# Fitting a nanobody to a Kistimonas phosphatase

The nanobody covers a patch of helices, strand and loops on a low molecular weight phosphatase family protein from Kistimonas, where acidic side chains lie beside hydrophobic ones. Every structure and outcome here is computed, and no binding has been measured.

Target sequence: MKRILFLCTGNYYRSRFSEEYFNHYARLTALPYEAFSRALLQDLSITGNVGNMAKTAVNTLKALGIPVKGLERQPQSLTEQDIMDADIIIAMDQAEHQPMLEKCFPSYSQLVHYYAVKDVDQMPASEALKALGQILDELLSELTKKKYV

Starting nanobody: QVQLVESGGGLVQPGGSLRLSCAASGSVSVILSMGWYRQAPGKQRELVAHITGEGTINYADSVKGRFTISRDNAKNTVYLQMNSLKPEDTAVYYCNERGRIRTPSGPNGYKKIESWGQGTQVTVSS

Structure prediction before any mutation:
């Protein structure tokens, strides 16, 4: 079983959506990959986030017919062990997340692939999650092709 | 291709010391960890100590306080200083490296690689 690690700042919205979305379709197609997600922010008490997961992410997943299995899990900060456990590491936005990775984990920063999915202060959630779903569909397709090679 | 070459094993009396070295030839793009495992006759291979790319060190409980792992990044070499050796430390000691190597076939161009040395015998006996 290979592991995909999704990163965003707070592990509340974008990376949580990615984890649930990816795992749902990976399980349906018996893809030998499992996603997990973490926050780049080391002190999560400063976020002001309410509850475990953004309501917009939960509602979008439900509207897509995807059960939200991680709803009771709290946001979690990234550790070095998480990086070592991952086969693929993806951060949601290069401009926001690359400096955080270079500060916290300089030895591993070249392993991280970046999307361009902005937080809610720069992009409406409906637009961001639609784009993220399309990107994740492309990732799932790429991994399915590799499964048969 | 990474090759790991161990040295420094041998026969020593209880309470004695040995220093193991492991030199890596070839390179990975990113080192995740380097370390030492051991296998005694009739037992499974077990972790002794490892050091990660960020310098985090972990020891097995049975060797904590007696063994010290260190790394020389310039020489791509990991060392295990073994003090206060006991008969229970008798085993073949294997060097291990976990890393990522750049490859065009991966989604972000990397794949995991794990390499093992041939092993060096450590015998603690009167």
């Amino acid at each position: 079983m290979k592991r995909i690690l999704f990163l965003c700042t707070g592990n509340y919205y974008r990376s949580r959506f990615s984890e649930e979305y990816f795992n749902h379709y990976a399980r349906l197609t018996a893809l030998p990959y499992e996603a997990f997600s973490r926050a780049l922010l080391q002190d999560l008490s400063i976020t002001g986030n309410v509850g475990n997961m953004a309501k917009t992410a939960v509602n979008t997943l439900k509207a897509l017919g995807i059960p939200v299995k991680g709803l009771e899990r709290q946001p979690q900060s990234l550790t070095e062990q998480d990086i070592m456990d991952a086969d693929i590491i993806i951060a949601m936005d290069q401009a926001e997340h690359q400096p955080m990775l270079e500060k916290c984990f300089p030895s591993y920063s070249q392993l991280v692939h970046y999307y361009a999915v902005k937080d809610v202060d720069q992009m409406p959630a409906s637009e961001a999650l639609k784009a993220l779903g399309q990107i994740l569909d492309e990732l799932l397709s790429e991994l399915t092709k590799k499964k048969y090679v | 291709q990474v090759q790991l070459v161990e040295s420094g094993g041998g026969l020593v009396q209880p309470g004695g010391s040995l220093r193991l070295s492991c030199a890596a030839s070839g390179s990975v793009s990113v080192i995740l960890s380097m370390g030492w495992y051991r296998q005694a006759p009739g037992k499974q291979r077990e972790l002794v100590a490892h050091i990660t790319g960020e310098g985090t060190i972990n020891y097995a409980d049975s060797v904590k306080g007696r063994f010290t792992i260190s790394r020389d990044n310039a020489k791509n070499t990991v060392y295990l200083q073994m003090n206060s050796l006991k008969p229970e430390d008798t085993a073949v000691y294997y060097c291990n490296e976990r890393g990522r190597i750049r490859t065009p076939s991966g989604p972000n161009g990397y794949k995991k690689i794990e390499s093992w040395g041939q092993g060096t015998q450590v015998t603690v006996s009167s």

Numbering is sequential along each chain and follows no antibody scheme. Residues belong to the binder unless marked as the target's.

## S105R

In CDR3, the backbone of S105 hydrogen-bonds to target K146. Does S105R raise, lower or preserve predicted binding?

Result: It preserves it. Arginine finds no lasting partner, suggesting that the original bond matters little. The starting design stays.

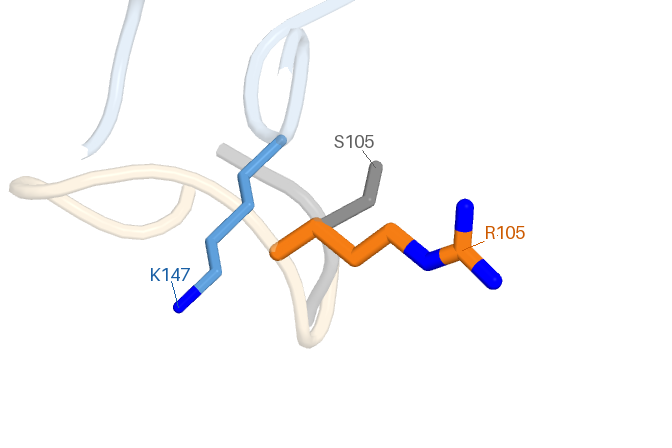
S105R near target K147, with the old side chain gray, the new one orange and target residues blue. Dashes in these pictures mark polar contacts in a single prediction; the text counts only contacts that most of the models share.

## S33R

S33 in CDR1 grazes target M84. How does S33R affect the modelled bound state?

Result: It is essentially unaltered. Arginine makes no steady contact, and gains elsewhere, including bonds to target Q110, bring no net benefit. Serine stays.

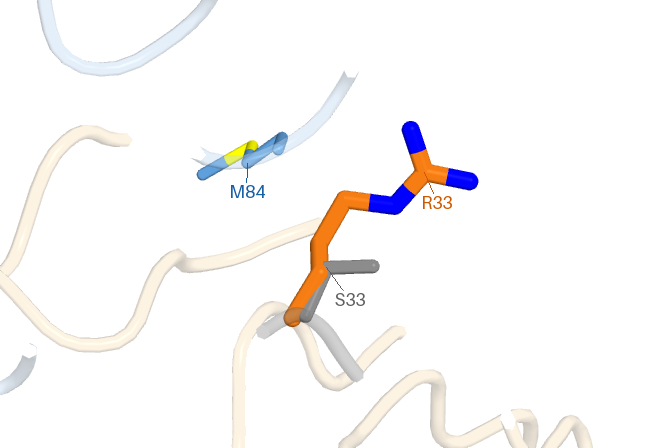
S33R beside target M84.

## E54K/G106N/K112R

E54 in CDR2 lies against target E80 and the target's F105–Y108 loop, hydrogen-bonding to both. G106 brushes target K146, and K112 forms a salt bridge with target D87. Is this mutant predicted to be affinity-enhancing, affinity-reducing or neutral?

Result: Strongly affinity-reducing in the model, and discarded. The binder cannot be placed reliably, so contacts cannot identify the mutation responsible.

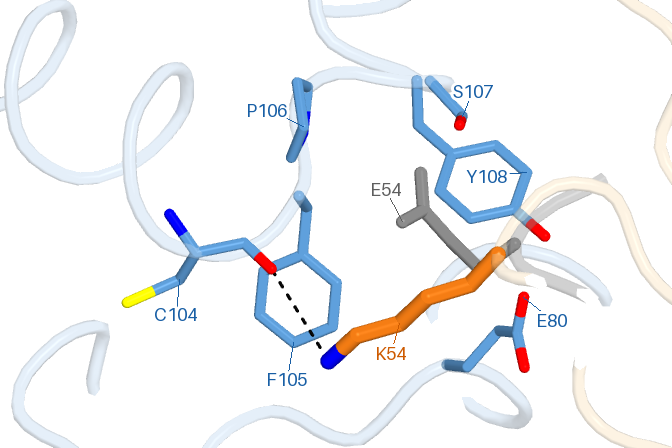
E54K with target E80 and C104–Y108.

## G53Y

The backbone of G53 in CDR2 hydrogen-bonds to target S107 and Y108. Would G53Y make a stronger or weaker candidate?

Result: Far weaker, by prediction, with no dependable docked position. Glycine stays, and probably permits a close approach or backbone shape that tyrosine cannot match.

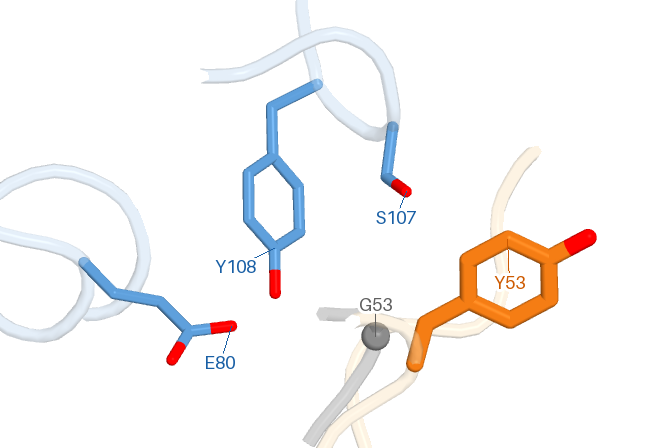
G53Y with target E80, S107 and Y108.

## N108Y

Binder N108 in CDR3 hydrogen-bonds to the backbone of target L111. Does N108Y raise, lower or preserve predicted binding?

Result: It raises it, giving the best design so far. Tyrosine settles against target I88, I90, H113 and L139, and its backbone bonds to target H113. Covering this largely hydrophobic patch plausibly helps.

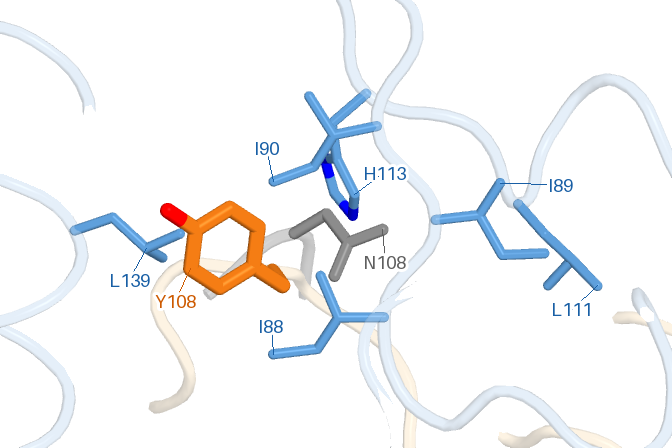
N108Y with target I88, I90, H113 and L139.

## E54G/P104G/Y108L

E54 contacts target E80 and F105–Y108, P104 has no steady partner, and binder Y108 covers the patch around target I90. How does this mutant affect the bound state?

Result: The modelled state is stabilised, and all three mutations carry forward. The G54 backbone bonds to target E80 and Y108. L108 meets target I88, E142, L143 and K146, while P107 takes over target I90 and H113. The loops may fit better, but no single mutation can be credited.

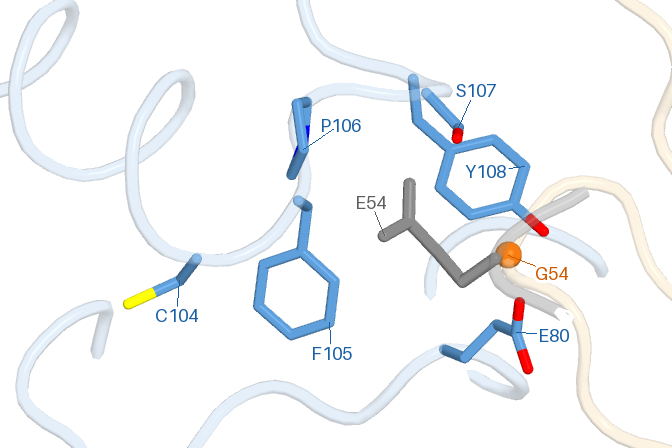
E54G with target E80 and C104–Y108.

## Y110L

Y110 in CDR3 rests on target Q110 and L111, hydrogen-bonding to the former. Classify Y110L as affinity-enhancing, affinity-reducing or neutral.

Result: Predicted to be neutral. Leucine keeps only the contact with target L111, so the hydrogen bonds appear dispensable. Tyrosine stays.

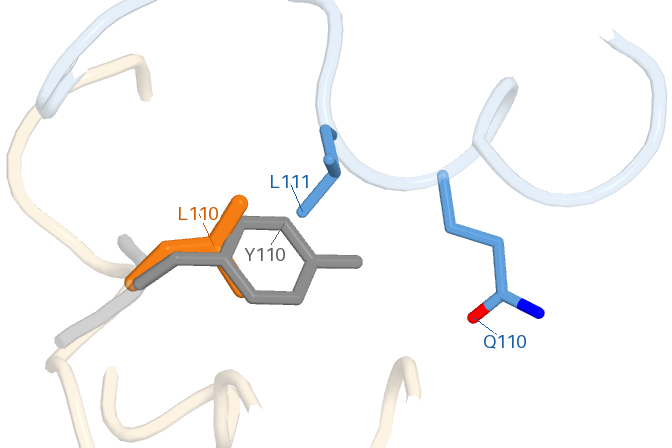
Y110L with target Q110 and L111.

## T52S/R100Y/P107I

T52 in CDR2 touches target E80 and M84. In CDR3, R100 contacts target A86 and L111, and P107 covers target I90 and H113. Is this mutant a stronger or weaker candidate?

Result: Weaker, the model suggests, and it is dropped. S52 and Y100 retain their predecessors' hydrogen bonds, and I107 adds target I88 and L139. Lost packing at position 52 or the lost K112 salt bridge may contribute, but the cause is not isolated.

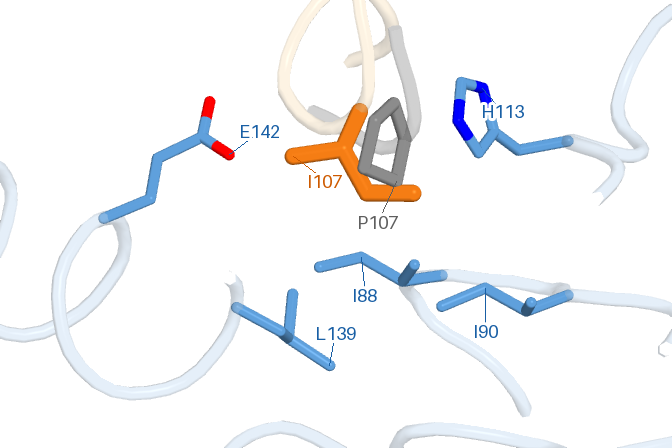
P107I with target I88, I90, H113 and L139.

## T52N

T52 hydrogen-bonds to target E80 and nestles against target M84. Does T52N raise, lower or preserve predicted binding?

Result: It lowers it. Asparagine touches both residues but loses the bond, suggesting that threonine's hydroxyl is better placed for the carboxylate. Threonine stays.

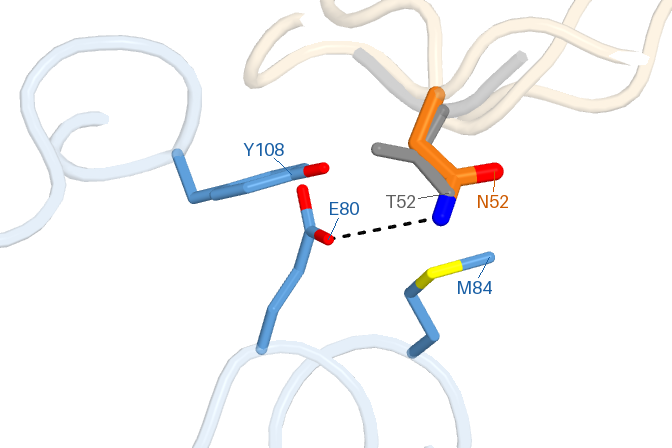
T52N with target E80, M84 and Y108.

## R100I

R100 bonds to the backbone of target A86 and leans on target L111. How does R100I affect the bound state?

Result: The modelled state is greatly destabilised, so arginine stays. Isoleucine still reaches target L111 but lacks the bond, and Y110 loses packing against target Q110. These losses may not explain so large a drop; branching near the backbone could fit poorly here.

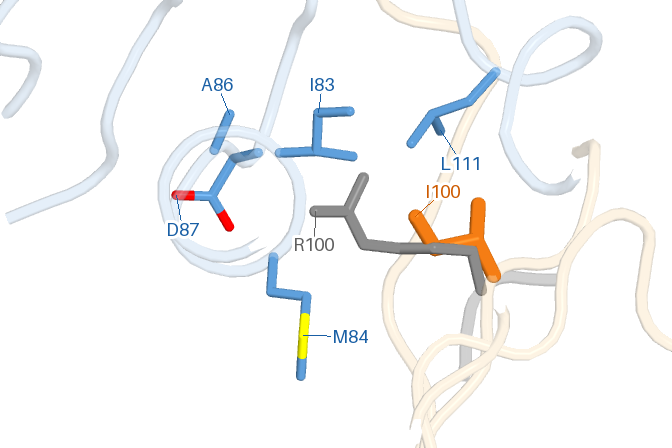
R100I with target A86, D87 and L111.

## G54I

G54 bonds through its backbone to target E80 and Y108. Is G54I affinity-enhancing, affinity-reducing or neutral?

Result: Affinity-reducing, as computed, and not kept. Isoleucine packs against target E80, F105 and Y108, which apparently fails to repay the loss of both backbone bonds.

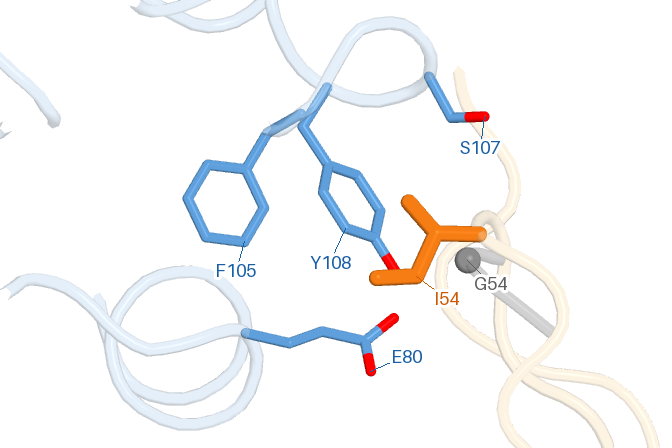
G54I with target E80, F105 and Y108.

## G54L/L108G/Y110F

G54 bonds to target E80 and Y108, L108 lies across target I88, E142, L143 and K146, and Y110 bonds to target Q110. Would this mutant be a stronger or weaker candidate?

Result: Neither; it is predicted to be about equivalent and is not adopted. L54 keeps the bond to target E80 and adds packing, G108 makes scant contact, and F110 packs without hydrogen bonds. Gains, including bonds from S29 and R102 to target Q110, may offset the losses.

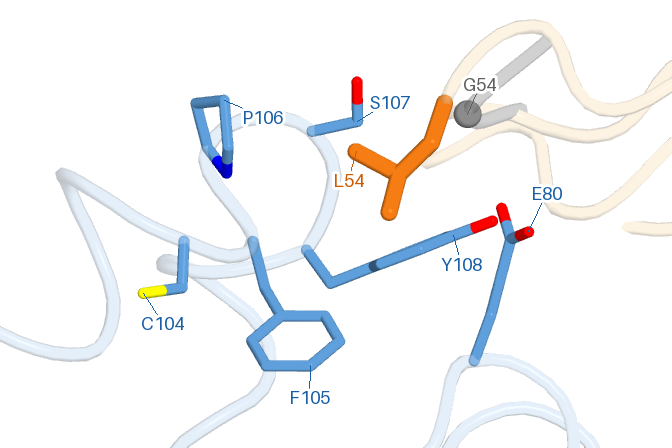
G54L with target E80 and C104–Y108.

## R100M

Consider again R100, which contacts target L111 and the backbone of target A86. Does R100M raise, lower or preserve predicted binding?

Result: It raises it, and M100 joins the best design so far. Methionine rests on target L111 without the hydrogen bond, while K112 trades its salt bridge for a bond to the backbone of target M84. Isoleucine makes similar contacts, so methionine's flexible, unbranched shape is a plausible difference.

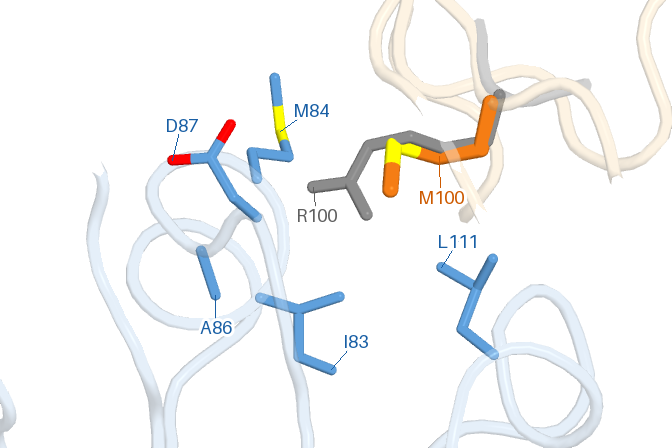
R100M with target M84, A86, D87 and L111.

## L32Q

L32 in CDR1 sits against target Y108. How does L32Q affect the bound state?

Result: It is destabilised in the prediction. Glutamine touches target M84 instead, probably sacrificing useful hydrophobic contact with the aromatic ring. Leucine stays.

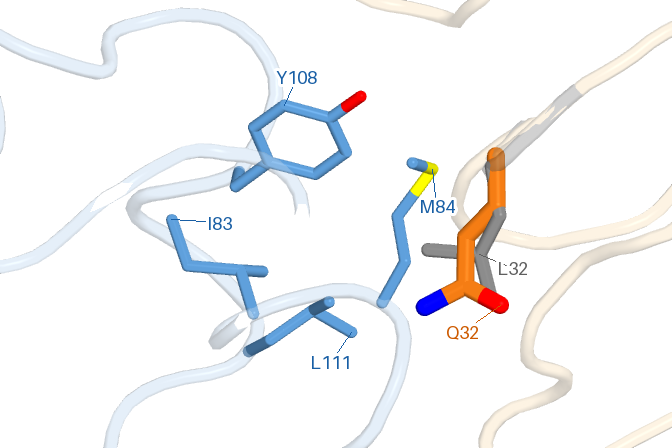
L32Q with target M84 and Y108.

## G54L/T56S/L108Y

G54 and T56 both hydrogen-bond to target E80, and G54 also to target Y108. L108 touches target I88, E142 and L143. Classify this mutant as affinity-enhancing, affinity-reducing or neutral.

Result: Predicted to be affinity-reducing, and set aside. L54 gains packing but loses the bond to target Y108, S56 scarcely reaches target E80, and binder Y108 exchanges target I88 for target K146. Losing the T56 bond may matter, though it is not tested alone.

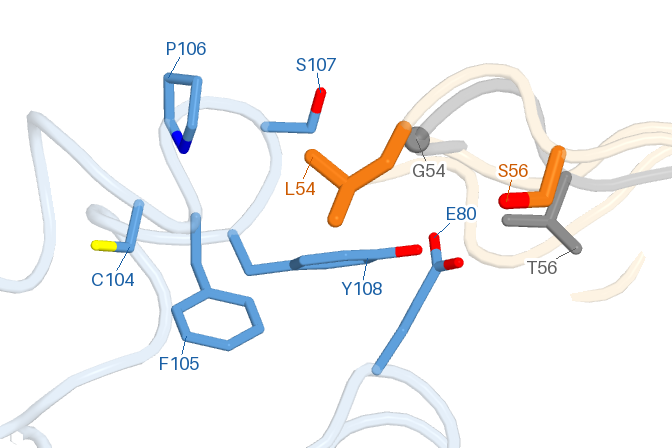
G54L/T56S with target E80 and C104–Y108.

## L108N

L108 contacts target I88, E142 and L143. Would restoring asparagine make a stronger or weaker candidate?

Result: Neither, according to the model, so leucine stays. Asparagine still meets target I88 and L143. With P107 now covering target I90 and H113, position 108 may have little need of a hydrophobic side chain.

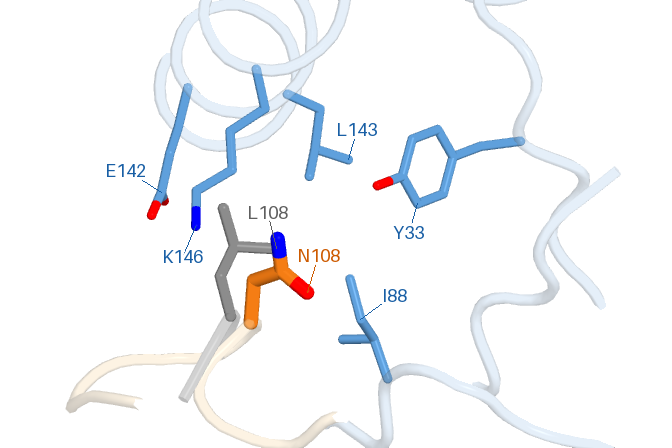
L108N with target I88, E142, L143 and K146.

## G106T

G106 in CDR3 only skims target H113. How does G106T affect the bound state?

Result: The modelled state is destabilised, and glycine stays. Threonine grazes target E142, and Y110 loses packing against target Q110. The contacts explain little; the loop may need glycine's flexibility.

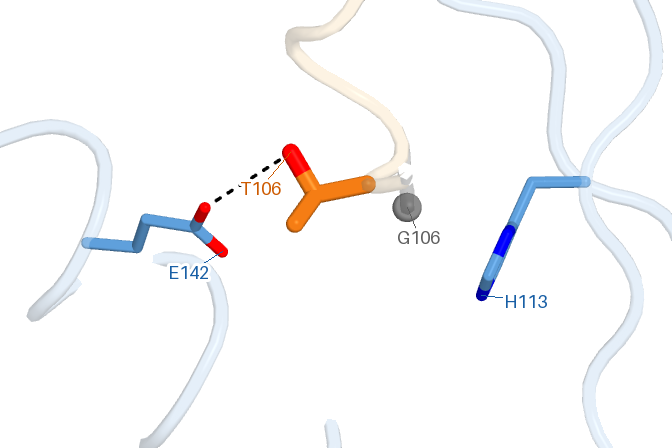
G106T with target H113 and E142.

## What this target wants from a binder

The best design overall carries E54G/R100M/P104G/N108L and is predicted to bind far better than the starting nanobody.

Final sequence: QVQLVESGGGLVQPGGSLRLSCAASGSVSVILSMGWYRQAPGKQRELVAHITGGGTINYADSVKGRFTISRDNAKNTVYLQMNSLKPEDTAVYYCNERGMIRTGSGPLGYKKIESWGQGTQVTVSS

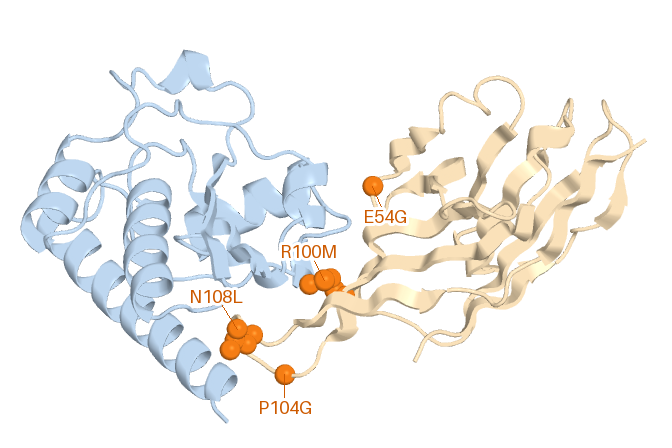
The final complex, with the target pale blue, the binder pale orange and side chains that differ from the start as orange spheres.

In CDR2, the predictions favor small residues that hydrogen-bond: T52 and T56 to target E80, and the G53 and G54 backbones to the target's E80, S107 and Y108. They also favor hydrophobic L32 against target Y108, and flexible, unbranched M100 against target L111.

Further along CDR3, P107 and L108 cover the patch around target I88 and I90, while K112 bonds to the backbone of target M84 and D85. Position 108 tolerates asparagine in this setting, and position 110 tolerates leucine against target L111.

The predictions argue against tyrosine at 53, isoleucine at 54 or 100, asparagine at 52, glutamine at 32 and threonine at 106.